Interviewer: Which surface of the target, a bacterial acylphosphatase, does this 88-residue minibinder cover?

Target sequence: MKHQPGGPSSRQIRVTGRVQGVAFRAWTRGQARKLGLAGWVRNDADGSVTALLHGEAAAVENMINACWTGPGAAEVRDVQATPATPPEWDDFRILR

Starting binder: SNMTPEEKYEMYLKKFKKIATDFREFLKILEKGEEVPDLINALTISLVRMEALIKAMAKLKPADVEKLRKERKKLKRQFKKIKEKIAQ

Predicted structure:
Amino acid sequence: MKHQPGGPSSRQIRVTGRVQGVAFRAWTRGQARKLGLAGWVRNDADGSVTALLHGEAAAVENMINACWTGPGAAEVRDVQATPATPPEWDDFRILR
Amino acid sequence: SNMTPEEKYEMYLKKFKKIATDFREFLKILEKGEEVPDLINALTISLVRMEALIKAMAKLKPADVEKLRKERKKLKRQFKKIKEKIAQ
């Protein structure tokens, strides 16, 4: 019998709250790299942080759960996650 | 909400410790010379927030507040040293 972790998963998340100016993007990249995830993170003009997370399904879920806390200076109100298209690259980047 | 003073203190302390842990991690990133947006600003804001948390905790239960002030001061010194290196 074959036991596999969940296949690859791609999720886009939108994080709201006091989440900009608190190194949320740096924190996200660090956590995502530890989890072996590809994707990106950016600040949006409305004050939210958006990220694309791609990799092992369990690792993606772990990252989403971690975003509810974020870096220590953050005050996260909500994390919305939706299915998304995988990134065109294999590392994790901060977009401007 | 109906938090007791002890529950408030523990909440503030937990937040203080989380900020300090992340602060140390961000210092390592900065020390390695990685160009990461907002790190200097985030560390600056973090020091302000740690001071505010210390003030709030001192009003509730001052028992360990001086230890927290010493920890913040140490982190501030480490940050200053790294900022000076980057300015080179």

Designer: Mainly a target helix carrying R25, A26, W27 and R29, and two loop stretches, G21 to A23 and G70 to A73. All structures and outcomes here are computed predictions, with no binding measurements behind them. Each step makes one mutation in the reference, the best binder so far.

Interviewer: Binder S46, in the second helix, grazes target A73. Does S46V make a better or a worse binder?

Designer: A far better one, by prediction, and it becomes the reference. Valine rests against target A73, probably suiting this nonpolar spot better than a hydroxyl does.

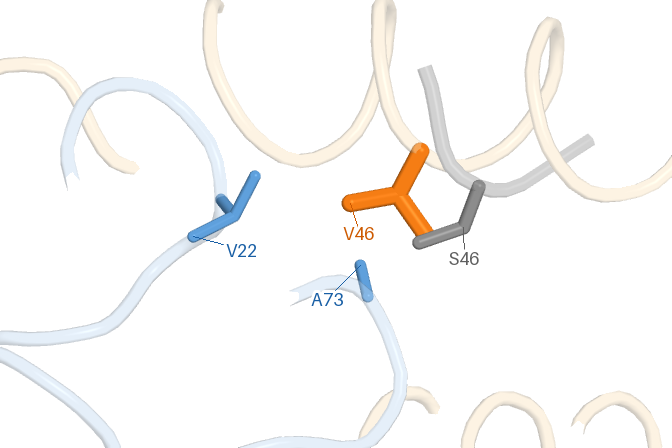
S46V with target V22 and A73, showing the old side chain in gray, the new in orange and target residues in blue. The close-ups each come from a single predicted structure, whose polar contacts are dashed; the text goes by what most predictions agree on, which may be fewer bonds.

Interviewer: Binder D38, in the loop, forms a salt bridge with target R25. What does D38I do to the interaction?

Designer: It loosens the modelled interaction. Isoleucine lies against target R25 and I94, but that apparently cannot replace the charge pairing.

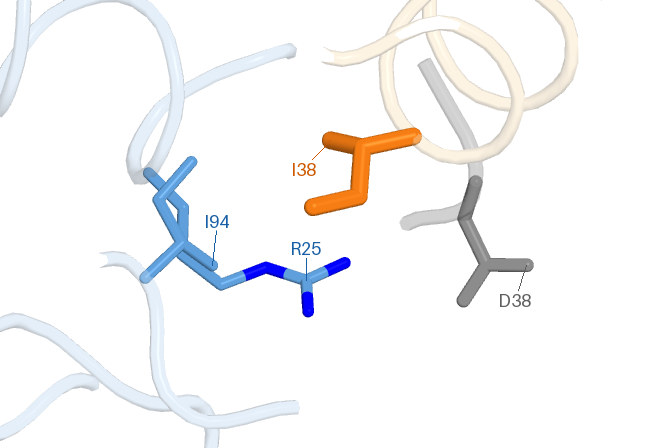
D38I with target R25 and I94.

Interviewer: Binder L39, in the second helix, brushes target A23 and A26. Does L39I hold on as well?

Designer: No, it is predicted to hold less well. The same faint contacts remain, so they don't explain the loss.

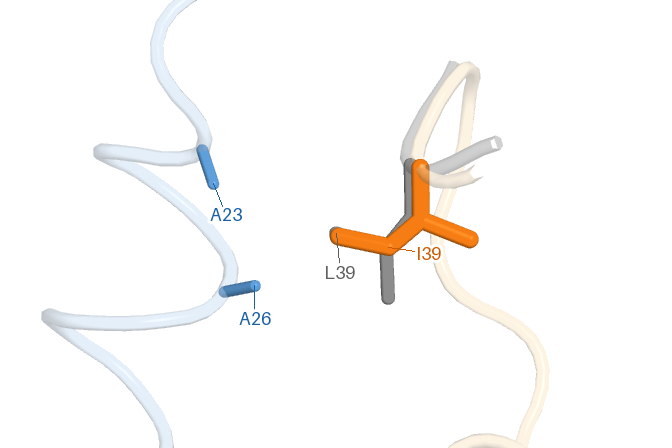
L39I with target A23 and A26.

Interviewer: Binder L43, a turn further along, has no consistent target contact. Would L43Q outcompete the reference?

Designer: No, it is expected to lose badly. Glutamine makes no lasting contact either, so perhaps the leucine supports the binder's own fold.

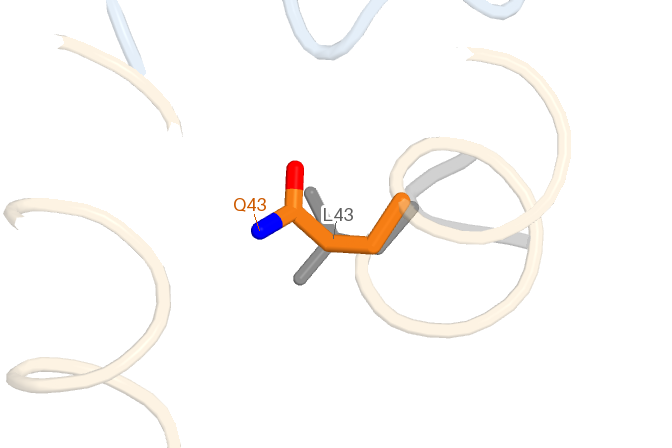
L43Q, with no target residue near enough to draw.

Interviewer: Binder D22, in the first helix, touches target P71 and hydrogen-bonds to the G72 backbone. How does predicted affinity change with D22L?

Designer: Predicted affinity falls sharply, and the binder can no longer be placed reliably. Leucine's side chain cannot hydrogen-bond, which may remove an anchor.

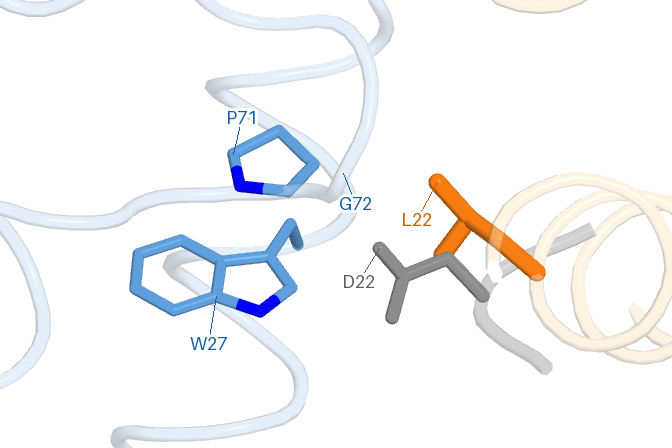
D22L with target W27, P71 and G72.

Interviewer: Binder E35, in the loop, only just reaches target R29. Is E35D a better or a worse binder?

Designer: Neither; it is predicted to be comparable, so the reference stays. Aspartate keeps the charge and the marginal contact, suggesting that length matters little here.

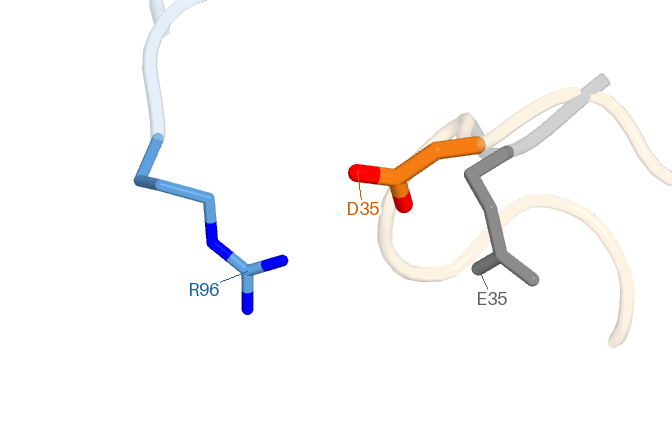
E35D with target R96.

Interviewer: In the reference, binder K15, in the first helix, hydrogen-bonds to the target's G72 backbone. What does K15E do to the interaction?

Designer: It greatly loosens the computed interaction. Glutamate merely skims target G72 and cannot donate that bond. It may also repel target E75, the lysine's salt-bridge partner in the starting design.

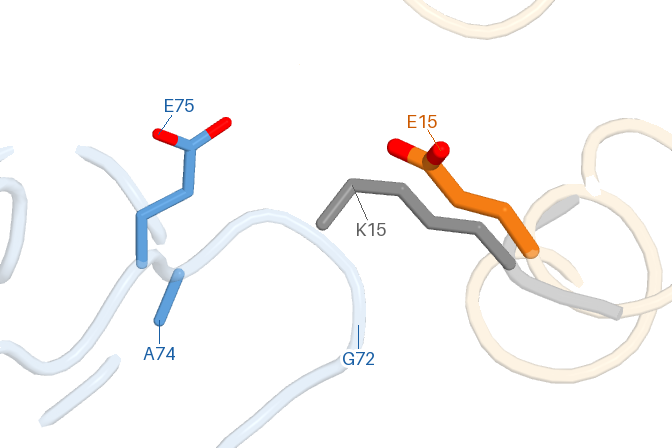
K15E with target G72, A74 and E75.

Interviewer: Binder R49, in the second helix, hydrogen-bonds to the target's A73 backbone and lies against target R18, another positive charge. Does R49W hold on as well?

Designer: No, its predicted hold is weaker. Tryptophan contacts target R18, V22 and A73, but the lost hydrogen bond seems to outweigh both the added packing and the relief from repulsion.

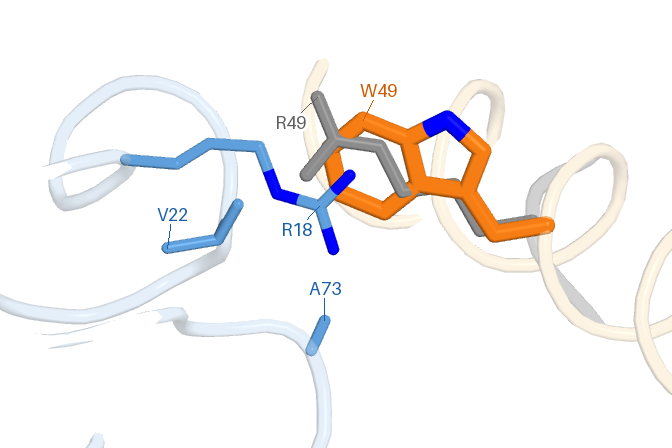
R49W with target R18, V22 and A73.

Interviewer: Binder K18, in the first helix, lies along target T69, P71 and G72 and hydrogen-bonds to the G70 backbone. Would K18R outcompete the reference?

Designer: Plausibly not; the predictions look evenly matched, and lysine stays. Arginine keeps only the target G72 contact and the G70 bond, which apparently suffice.

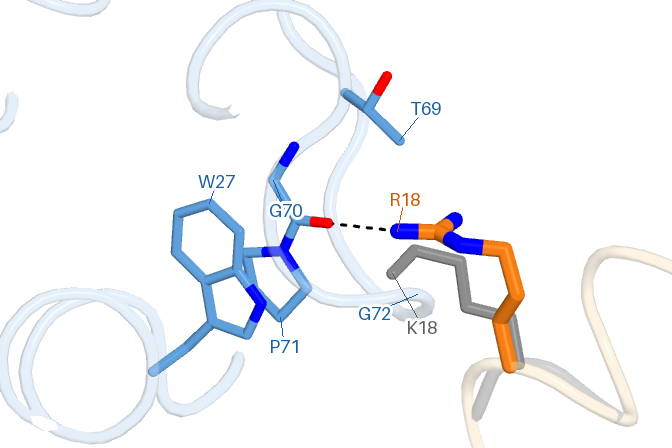
K18R with target W27, T69, G70, P71 and G72.

Interviewer: Next door, binder I19 sits against target G72 and A73. What happens to predicted affinity with I19R?

Designer: Predicted affinity drops steeply. Arginine still touches target G72 and gains a hydrogen bond to its backbone, but loses A73, while binder K18 also loses packing. A long, charged side chain probably fits poorly here.

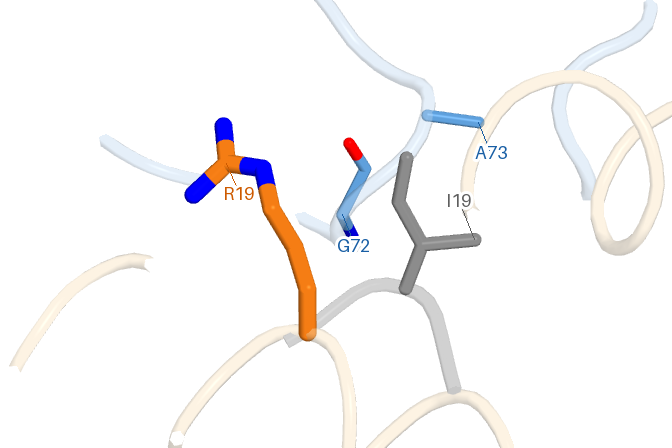
I19R with target G72 and A73.

Interviewer: Back to binder K18 and its bond to target G70. Does K18N make a better or a worse binder?

Designer: A worse one, as modelled. Asparagine has no persistent target contact. Since arginine is tolerated, the position likely needs a long, positive hydrogen-bond donor.

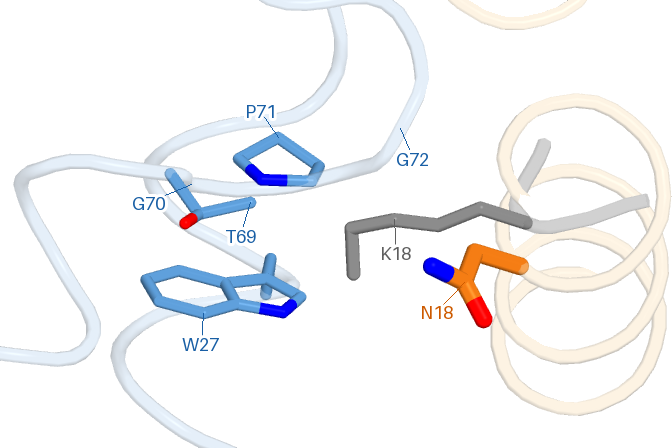
K18N with target W27, T69, G70, P71 and G72.

Interviewer: Binder A42, in the second helix, nestles against target A23. What does A42G do to the interaction?

Designer: The predicted interaction becomes much looser. Glycine leaves only a glancing contact with target G21. Removing the methyl group probably opens a gap and may destabilize the binder's helix.

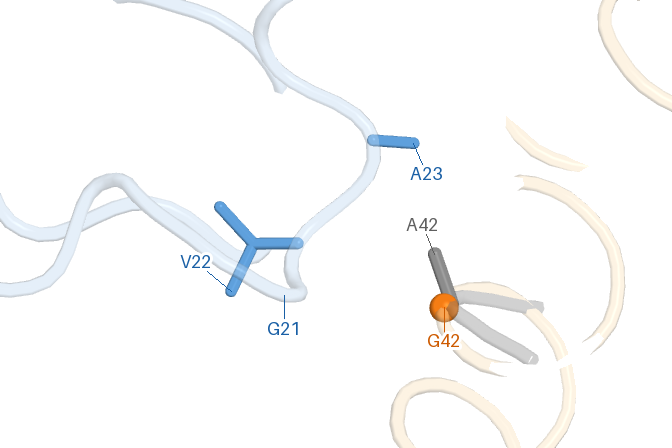
A42G with target G21, V22 and A23.

Interviewer: Binder D38 still pairs with target R25. Does D38H hold on as well as before?

Designer: No, it is expected to hold less well. Histidine hardly engages target R25. Like the isoleucine result, this points to a need for negative charge.

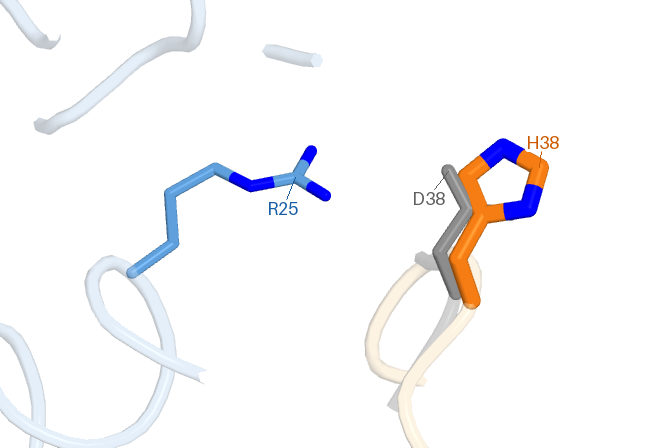
D38H with target R25.

Interviewer: Would I19V, trimming the binder side chain that covers target G72 and A73, outcompete the reference?

Designer: No, by prediction it would lose. Valine keeps target G72 but not A73, presumably because it is one carbon short.

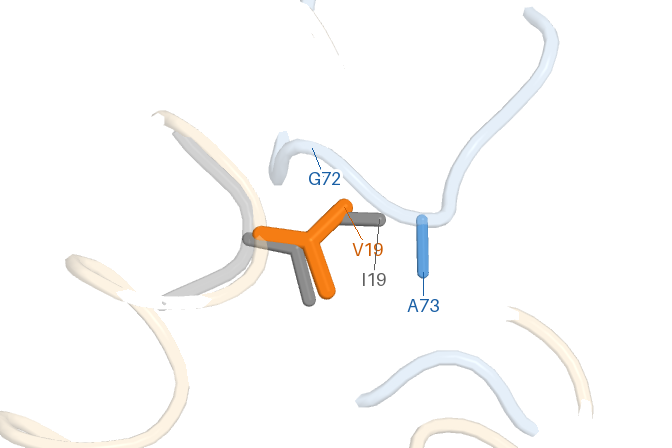
I19V with target G72 and A73.

Interviewer: D22E lengthens the binder acid that meets target P71 and the G72 backbone. How does predicted affinity respond?

Designer: Predicted affinity rises, and D22E joins S46V in the reference. Glutamate keeps both contacts and also reaches target W27, while binder V46 picks up target V22. Unlike leucine, it preserves the hydrogen-bonding group, and its extra reach likely adds useful packing.

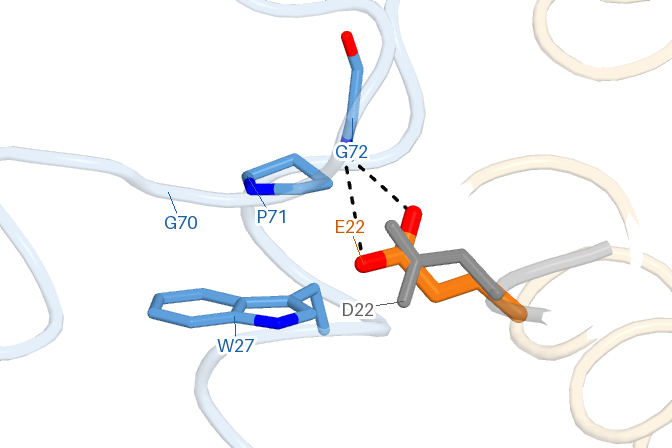
D22E with target W27, G70, P71 and G72.

Interviewer: Binder F26, in the first helix, presses against target A23, A26 and W27. Is F26Y a better or a worse binder?

Designer: A far worse one in the prediction. Tyrosine touches the same residues, so the contacts offer no explanation. Burying its hydroxyl in a nonpolar patch may be costly.

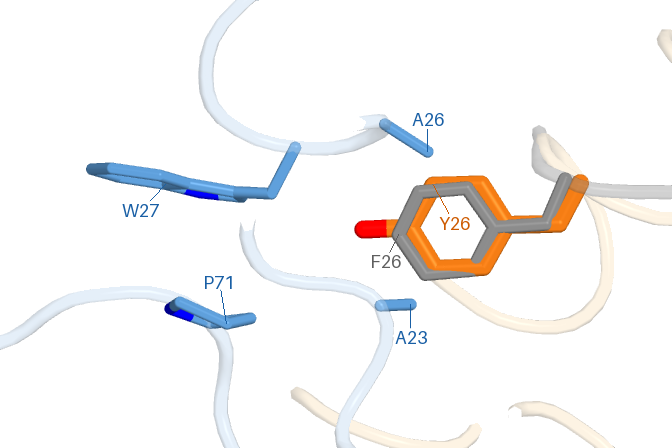
F26Y with target A23, A26, W27 and P71.

Interviewer: I19L swaps the binder isoleucine on target G72 and A73 for its isomer. What does that do to the interaction?

Designer: It loosens the modelled interaction a great deal. Leucine retains target G72 but loses A73, as valine and arginine do, suggesting that isoleucine's particular shape matters.

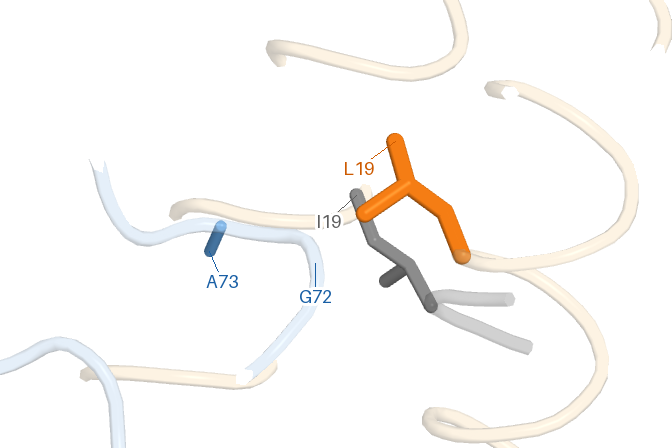
I19L with target G72 and A73.

Interviewer: Which design comes out best overall?

Designer: The one carrying S46V and D22E. It is predicted to bind far better than the start, with a confidently modelled interface.

Final binder: SNMTPEEKYEMYLKKFKKIATEFREFLKILEKGEEVPDLINALTIVLVRMEALIKAMAKLKPADVEKLRKERKKLKRQFKKIKEKIAQ

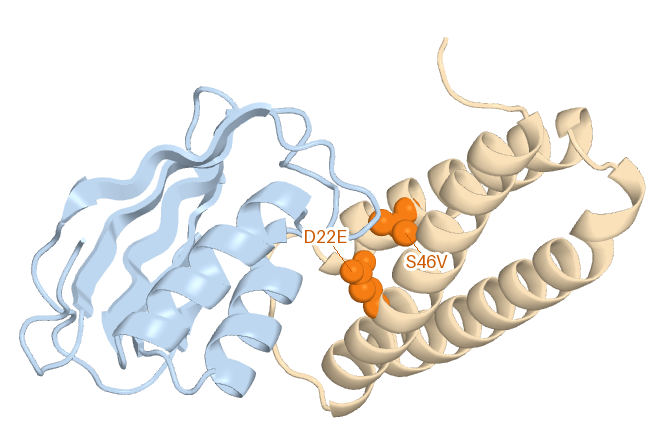
The final complex, with the target in pale blue, the binder in pale orange and the side chains changed by S46V and D22E as orange spheres.

Interviewer: So what does this target want from a binder?

Designer: The predictions favor hydrogen bonds to the backbone of the target's G70 to A73 loop, through lysine or arginine at binder position 18, glutamate at 22 and arginine at 49. They also prefer lysine to glutamate at binder position 15, and aspartate at 38 to pair with target R25.

For nonpolar packing, they favor closely fitted binder side chains: I19 on target G72 and A73, F26 on target A23, A26 and W27, A42 on target G21 and A23, and V46 on target V22 and A73.

They disfavor trading those hydrogen bonds or the salt bridge for hydrophobic bulk. Other binder changes to avoid are shortening K18, reshaping I19, adding a hydroxyl to F26 and removing the methyl of A42. Even at binder positions 39 and 43, which have little or no target contact, the predictions favor keeping leucine.